Engineer: The target is a DUF2285 domain-containing protein from Mycobacteriaceae: MGKWDDDIPLQPRGSVQPSSVAALLRTLKLTDASEHDQSAGIRAWLKNHKPSPGMEYSLRRKGYGSLLDSRATA

The starting antibody Fv, with heavy (HC) and light (LC) chains each numbered sequentially: VH: QVQLQQPGAELVKPGASVKMSCKASGYNILDFPTTWVKQRPGQGLEWIGDILGVDGDTNYNEKFKSKATLTVDTSSSTAYMQLRSLTSEDSAVYYCARDRYVGGRFVFGMAYWGQGTSVTVSS VL: DIVLTQSPVSLAVSLGQRATISCRASESVTKGGTSYMYWYQQKPGQAPKLLIYRASNLHSGIPARFSGSGSRTDFTLTIHPVEADDVATYYCQQYLNFRGTFGGGTKLEIK

Predicted starting complex, target first:
Amino acid sequence: MGKWDDDIPLQPRGSVQPSSVAALLRTLKLTDASEHDQSAGIRAWLKNHKPSPGMEYSLRRKGYGSLLDSRATA
Amino acid sequence: QVQLQQPGAELVKPGASVKMSCKASGYNILDFPTTWVKQRPGQGLEWIGDILGVDGDTNYNEKFKSKATLTVDTSSSTAYMQLRSLTSEDSAVYYCARDRYVGGRFVFGMAYWGQGTSVTVSS
Amino acid sequence: DIVLTQSPVSLAVSLGQRATISCRASESVTKGGTSYMYWYQQKPGQAPKLLIYRASNLHSGIPARFSGSGSRTDFTLTIHPVEADDVATYYCQQYLNFRGTFGGGTKLEIK
């Protein structure tokens, strides 16, 4: 349990730093793709990137929370 | 430290629009949604919606979809809410707020609030 | 949308006594063992202040005389002992499925 209000200001470095699912899908060129292809693209992206707090929020709100939970192994 | 700065007051005419700001400091505005809340004089709190990022996830209370537009300008670290077609029912204090984040996770409580913008719609 | 009903609308409590504020949701706000229920204190002319998150967790810097309990549809904020500084309006908020809604508020006064 946290000891106080923590904010973790994660500033991803690199050429692509999507802050939301919509921005990620545009980056992956999957905005108009099927839900299956969108989910697969997001899963592949998560294998190589640690999502920012905002991306995590967006993923959970858009129904992709299980992808975060399955990759978050100690 | 996290701070949200809002202008104190706006006096506007019926039928006009107003765009109010919420300047975020102490964190990257792209990393947290900004939530907007309405409170009419002597009344309770009403959730308007939230926004994450530029052209990103917006989430509106259906009652406000035709009234409010939420945007973010990352270069100024500022969230905006525009209210259109103002009537006396829009006279209220409008707050921006940010969720609590602890232990590497959102706990989904509004821990940080601006001081509110008082909008007065008068003819 | 989930409707939150607070009771009472107002109450007056003697200094040192217990204040109990109820919030009832029209449907469960508990998912996966987590209750997405939050409590705020608001004094006139001020922004709301977070007291309790996830039904029973005390926010940083909030005195231990504030406590929250409940699950599913029925939640309680308890203030014991009540102090003069506690004169305020208290709001519950649910945040299940990222659609936050507030209760109507409960005004606490000292009698």
């Amino acid at each position: 349990m946290g000891k106080w209000d923590d904010d973790i200001p994660l500033q991803p470095r690199g050429s692509v730093q999507p802050s939301s699912v919509a921005a990620l899908l545009r980056t992956l060129k999957l905005t108009d793709a099927s839900e299956h292809d969108q989910s697969a693209g997001i899963r592949a992206w998560l294998k190589n990137h640690k999502p920012s707090p905002g991306m995590e929020y967006s993923l959970r709100r858009k129904g992709y929370g299980s992808l975060l939970d399955s990759r978050a192994t100690a | 430290q996290v701070q949200l700065q809002q202008p104190g007051a706006e006096l506007v005419k019926p039928g006009a629009s107003v765009k109010m700001s919420c300047k975020a400091s102490g964190y990257n505005i792209l990393d947290f949604p900004t939530t907007w809340v309405k409170q009419r004089p002597g009344q309770g709190l009403e959730w308007i919606g939230d926004i994450l990022g530029v052209d990103g996830d917006t989430n509106y209370n259906e009652k406000f979809k035709s009234k409010a537009t939420l945007t973010v300008d990352t270069s100024s670290s500022t969230a905006y809410m525009q209210l259109r077609s103002l009537t006396s029912e829009d006279s209220a204090v409008y707050y921006c707020a940010r969720d609590r984040y602890v232990g590497g996770r959102f706990v989904f409580g509004m821990a940080y609030w601006g001081q509110g913008t008082s909008v007065t719609v008068s003819s | 949308d989930i409707v939150l009903t607070q009771s009472p609308v107002s109450l007056a409590v003697s200094l040192g006594q217990r204040a109990t504020i109820s919030c009832r949701a029209s449907e469960s706000v508990t998912k996966g063992g987590t209750s997405y229920m939050y409590w705020y204190q608001q004094k006139p002319g001020q922004a709301p202040k977070l007291l309790i998150y996830r039904a029973s967790n005390l926010h940083s810097g909030i005195p231990a005389r504030f406590s929250g309990s409940g699950s599913r549809t029925d939640f309680t904020l308890t203030i014991h002992p009540v102090e003069a500084d506690d004169v305020a309006t208290y709001y519950c908020q649910q945040y299940l499925n990222f659609r936050g809604t507030f209760g109507g508020g409960t005004k606490l006064e000292i009698k």

Analyst: All structures and binding outcomes here are computed predictions, not measurements.

Engineer: What about D to Y at HC position 50, with G to R at HC 104? The aspartate salt-bridges target R61; the glycine grazes target E56.

Analyst: Predicted binding is sharply reduced, with no reliable placement on the target. Losing the charge pair or adding bulk could be responsible.

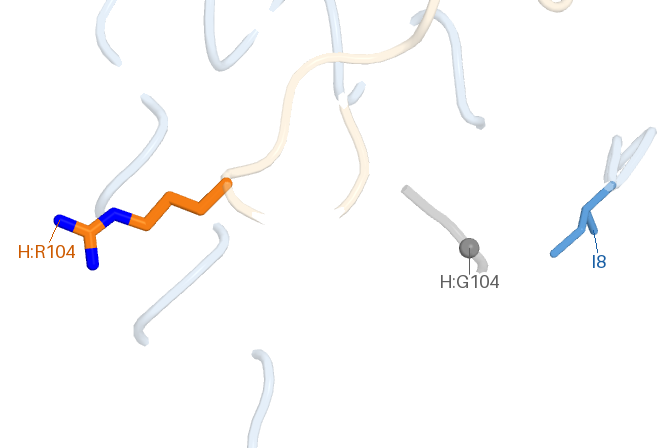
HC G to R at 104 is overlaid on the earlier pose near target I8, with old side chains gray, new ones orange and target residues blue. Throughout, dashed lines are the polar contacts of just the one model drawn; a bond that most other predictions lack is treated as absent in the text.

Engineer: And D to L at both HC 31 and 57? HC D31 contacts target P53 and G54; HC D57 hydrogen-bonds to target S58 and salt-bridges target R61 and K62.

Analyst: That ranks worse. HC L31 keeps its backbone bond to target G54, and HC L57 lies against target Y57 and R61. Leucine cannot pair with charges, and the HC D50 salt bridge also goes, so this basic patch probably prefers acids.

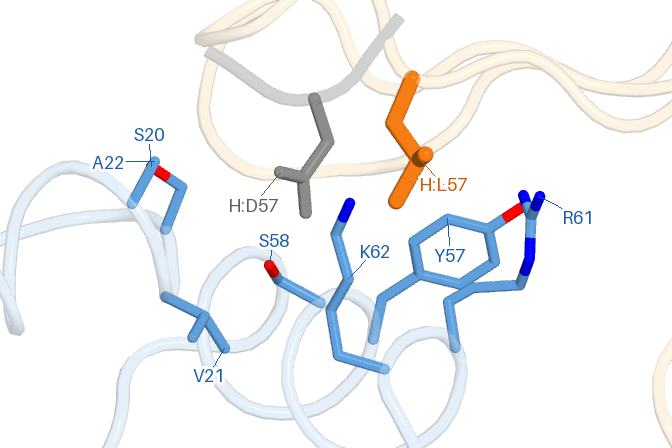
HC D to L at 57, near target Y57, S58, R61 and K62.

Engineer: Y to R at HC 112, with F to Y at LC 98? The tyrosine has no lasting contact; the phenylalanine rests against target Y57, R60 and R61.

Analyst: Computed binding goes down. LC Y98 keeps those neighbors and HC R112 finds none, but LC Y95 loses its hydrogen bond to target Y57. Neither substitution can be singled out.

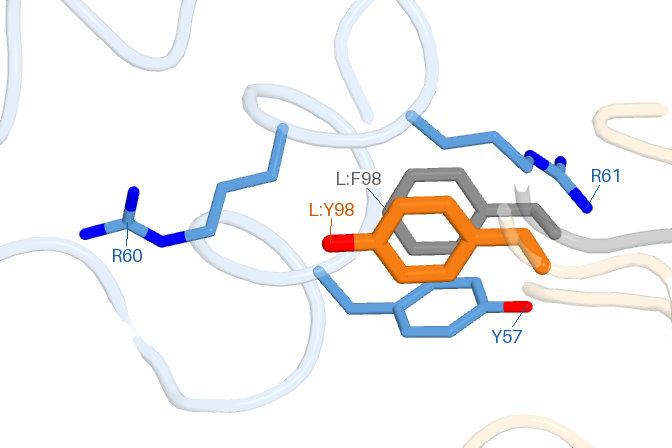
LC F to Y at 98, beside target Y57, R60 and R61.

Engineer: L to N at HC 52, which touches target S20, G54 and S58?

Analyst: Predicted binding is about unchanged, so the starting design remains the running best. The antibody repositions, and the asparagine hydrogen-bonds to the backbone of target G54. That and other new bonds may offset those lost with target R61.

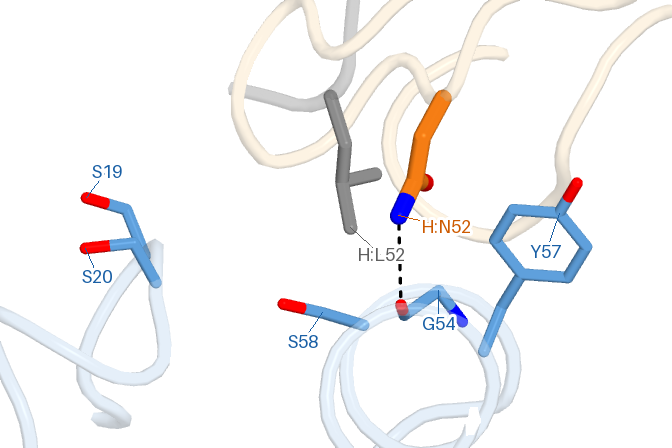
HC L to N at 52, near target S20, G54, Y57 and S58.

Engineer: What about L to R there, plus P to R at HC 33, which leans on target Y57?

Analyst: The design ranks far worse, and no dependable complex emerges. Two long, positive side chains may be hard to accommodate near target R61.

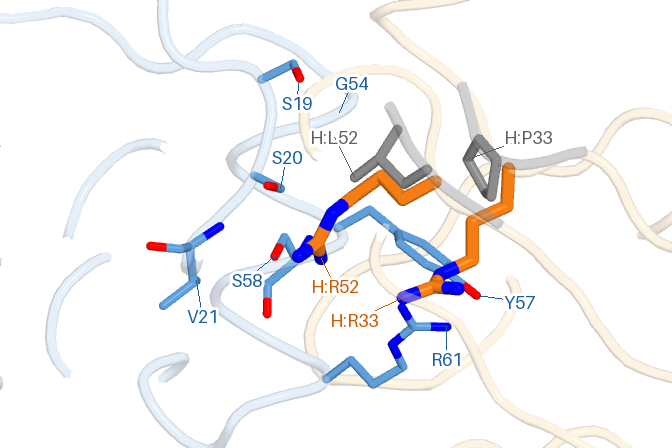
HC L to R at 52 and P to R at 33, overlaid on the earlier pose near target Y57 and R61.

Engineer: G to K at HC 53, with F to I at HC 108? The glycine makes no persistent contact; the phenylalanine meets target Y57.

Analyst: The pair is predicted to be very harmful, leaving the binding position uncertain. The loop may need glycine's flexibility, or the lost ring may matter.

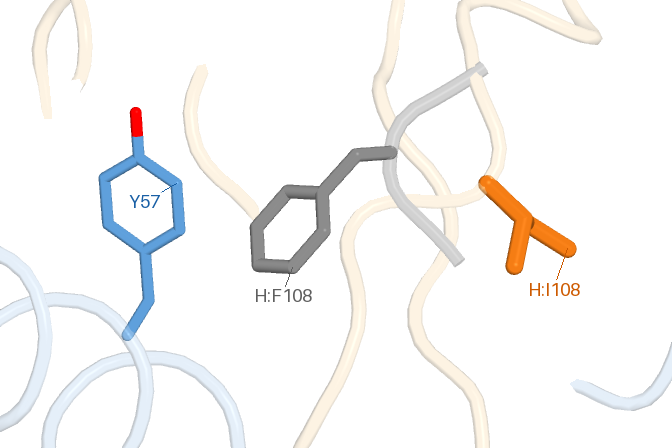
HC F to I at 108, overlaid on the earlier pose beside target Y57.

Engineer: F to I at HC 106, which sits against target P53 and Y57?

Analyst: The modelled interface improves, making this the running best. The isoleucine touches target E56 and Y57, and the antibody resettles, bringing HC F32 and L52 against target Y57 despite losing some HC D57 bonds. A smaller hydrophobe probably lets its neighbors close around that tyrosine.

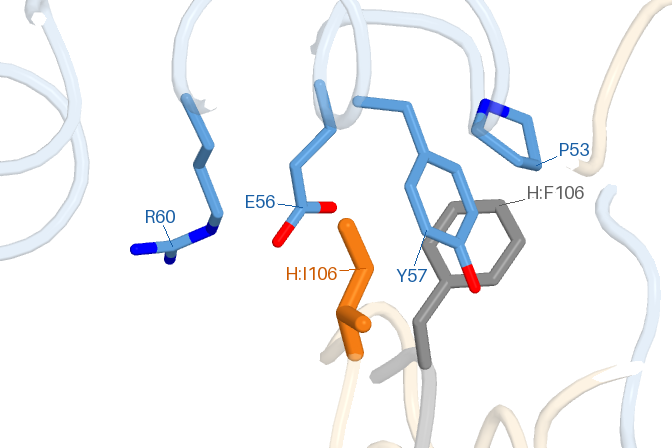
HC F to I at 106, near target P53, E56, Y57 and R60.

Engineer: On that background, L to F at HC 52, now contacting target Y57, S58 and R61?

Analyst: Computed binding drops steeply. The ring reaches target S19, S20, G54 and M55, but the antibody moves and HC D31 and F32 lose contacts. With asparagine tolerated earlier, size seems the likelier problem.

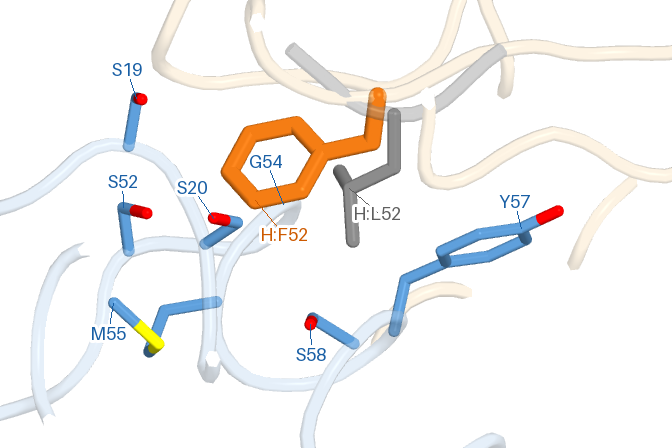
HC L to F at 52, with the old binder overlaid on the new pose near target S19, G54, M55 and Y57.

Engineer: L to S at that same position, with F to D at LC 98, which lies along target R60 and R61?

Analyst: This ranks much worse, without a credible docked arrangement. Although aspartate complements arginine's charge, both substitutions remove nonpolar surface that may support those target side chains.

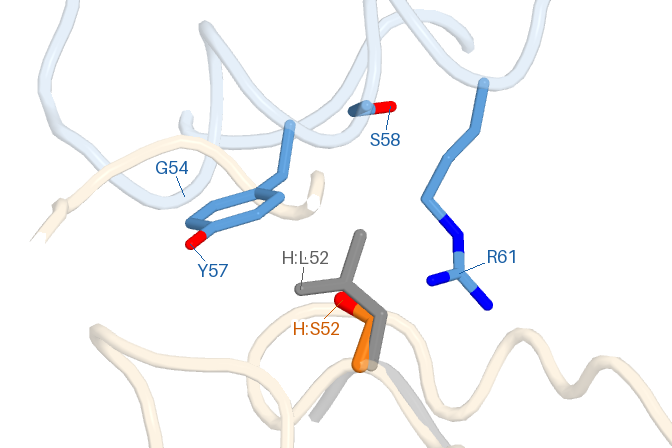
HC L to S at 52, overlaid on the earlier pose near target Y57, S58 and R61.

Engineer: F to R at HC 32, with F to M at HC 108? The first touches target P53 and Y57; the second now only brushes that tyrosine.

Analyst: The modelled interface deteriorates. HC R32 retains only target Y57, HC M108 has no stable partner, and HC D31 loses its bonds to target G54. Removing both rings plausibly loosens the fit.

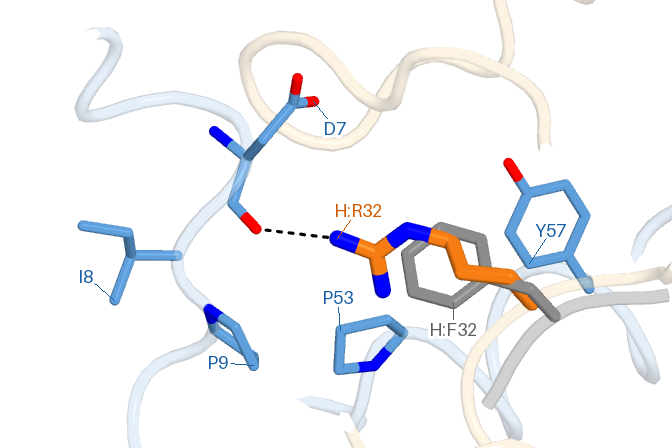
HC F to R at 32, near target P53 and Y57.

Engineer: R to L at HC 105, which just skims target E56?

Analyst: It is predicted to be harmless but brings no clear gain, so it is not kept. The leucine stays off the target, suggesting a peripheral position.

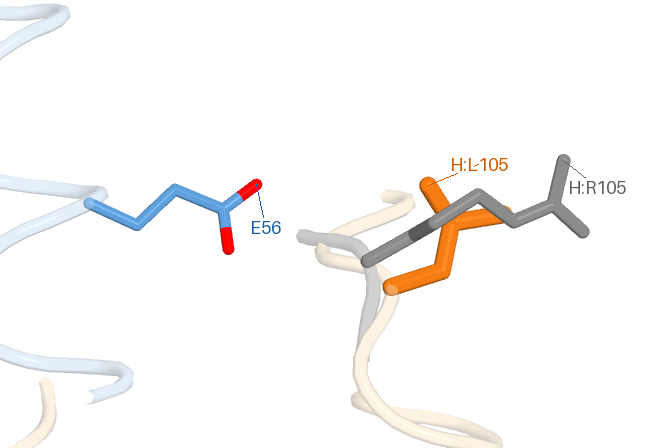
HC R to L at 105, near target E56.

Engineer: V to L at HC 54, with Y to R at HC 101? The valine contacts target S19 and G54, the tyrosine target P53.

Analyst: Predicted binding is improved, and both join HC I106 in the running best. The leucine additionally reaches target M55. The arginine salt-bridges target E56 and hydrogen-bonds to target P53's backbone, while its own backbone bonds to target D7. Charge pairing and extra nonpolar contact could each contribute.

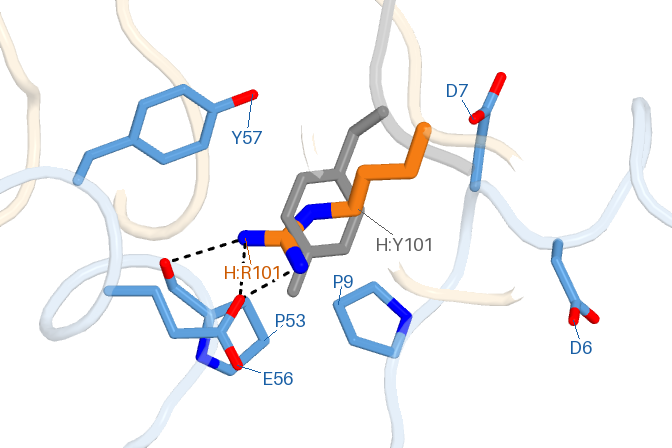
HC Y to R at 101, near target D7, P53 and E56.

Engineer: F to Y at HC 108, resting against target Y57?

Analyst: It ranks about level, so phenylalanine stays. The ring keeps its contact, and the hydroxyl apparently adds little.

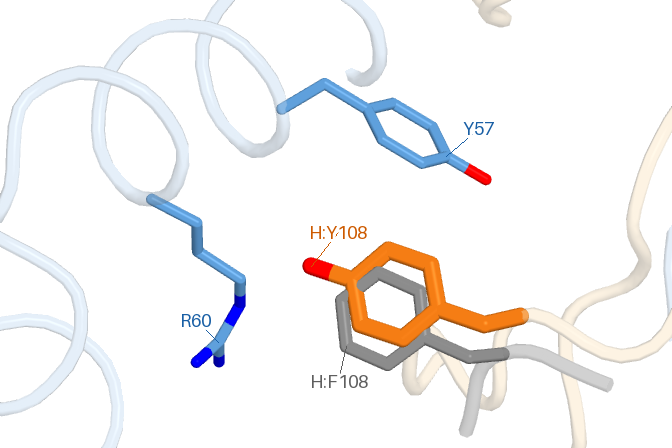
HC F to Y at 108, near target Y57 and R60.

Engineer: M to L at HC 110, which makes no regular target contact?

Analyst: Computed binding hardly moves, and methionine is retained. Leucine also stays clear of the target, consistent with a conservative swap outside the interface.

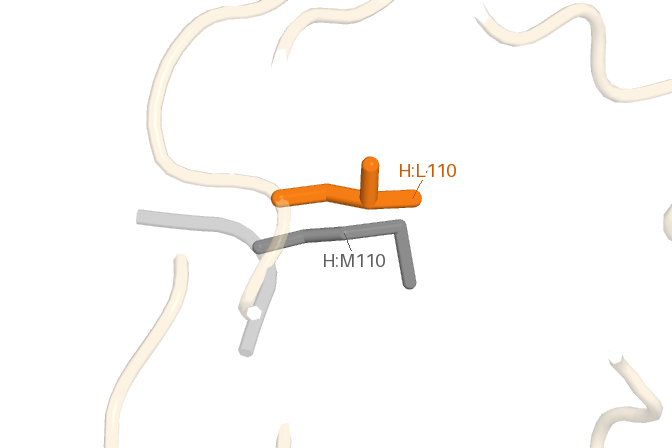
HC M to L at 110, with no target residue close enough to draw.

Engineer: N to D at HC 59, with D to S at HC 99? The asparagine grazes target R61; the aspartate hydrogen-bonds to target Y57.

Analyst: Predicted binding is greatly reduced, with no trustworthy pose. Serine may be too short to keep that bond, or another acid may repel HC D50 and D57.

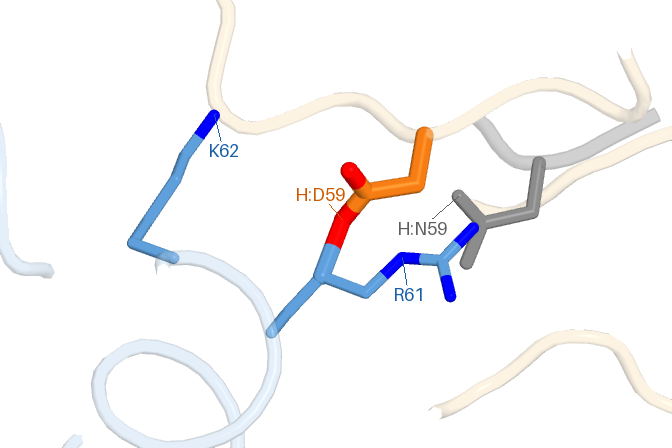
HC N to D at 59, near target R61 and K62.

Engineer: P to I at HC 33, with R to Y at HC 100? The proline contacts target Y57; the arginine lightly touches target D5 and D7.

Analyst: The design ranks far worse and has no well-defined placement. Proline's rigidity or arginine's charge may matter. Both designs replacing this proline fare badly, though neither isolates it.

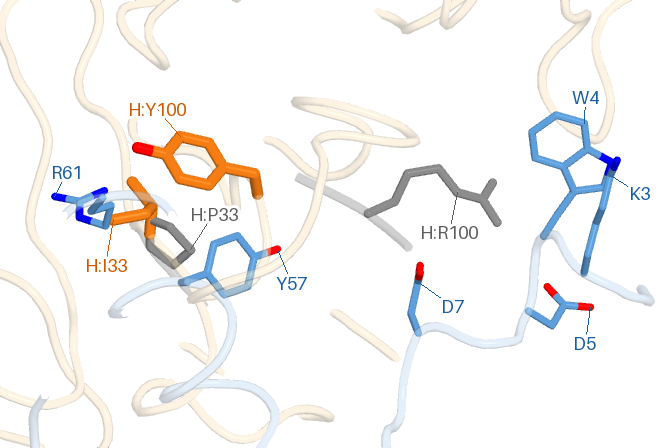
HC R to Y at 100 and P to I at 33, overlaid on the earlier pose near target D5, D7 and Y57.

Engineer: Which design is best overall?

Analyst: The one carrying HC L54, R101 and I106. It ranks far better than the start, with moderate confidence in its predicted interface: VH: QVQLQQPGAELVKPGASVKMSCKASGYNILDFPTTWVKQRPGQGLEWIGDILGLDGDTNYNEKFKSKATLTVDTSSSTAYMQLRSLTSEDSAVYYCARDRRVGGRIVFGMAYWGQGTSVTVSS VL: DIVLTQSPVSLAVSLGQRATISCRASESVTKGGTSYMYWYQQKPGQAPKLLIYRASNLHSGIPARFSGSGSRTDFTLTIHPVEADDVATYYCQQYLNFRGTFGGGTKLEIK

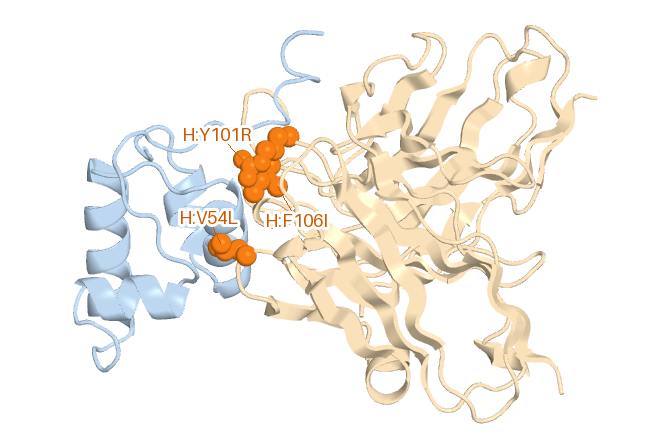
The final complex shows the target in pale blue, the binder in pale orange and substituted side chains as orange spheres.

Engineer: What does this target want from a binder?

Analyst: The predictions favor a snug enclosure of target Y57, using HC F32, P33, L52, I106 and an aromatic at HC 108, with a hydrogen bond from HC D99. They favor acids at HC 50 and 57 facing target R61 and K62, and LC F98 along target R60 and R61. HC R98 and R101 answer target D7 and E56, while HC L54 reaches target M55.

They disfavor phenylalanine at HC 52 and prefer isoleucine to it at HC 106. Removing the interface acids or adding long, positive side chains at HC 32, 33, 52 or 53 also looks risky, though that evidence comes only from paired substitutions.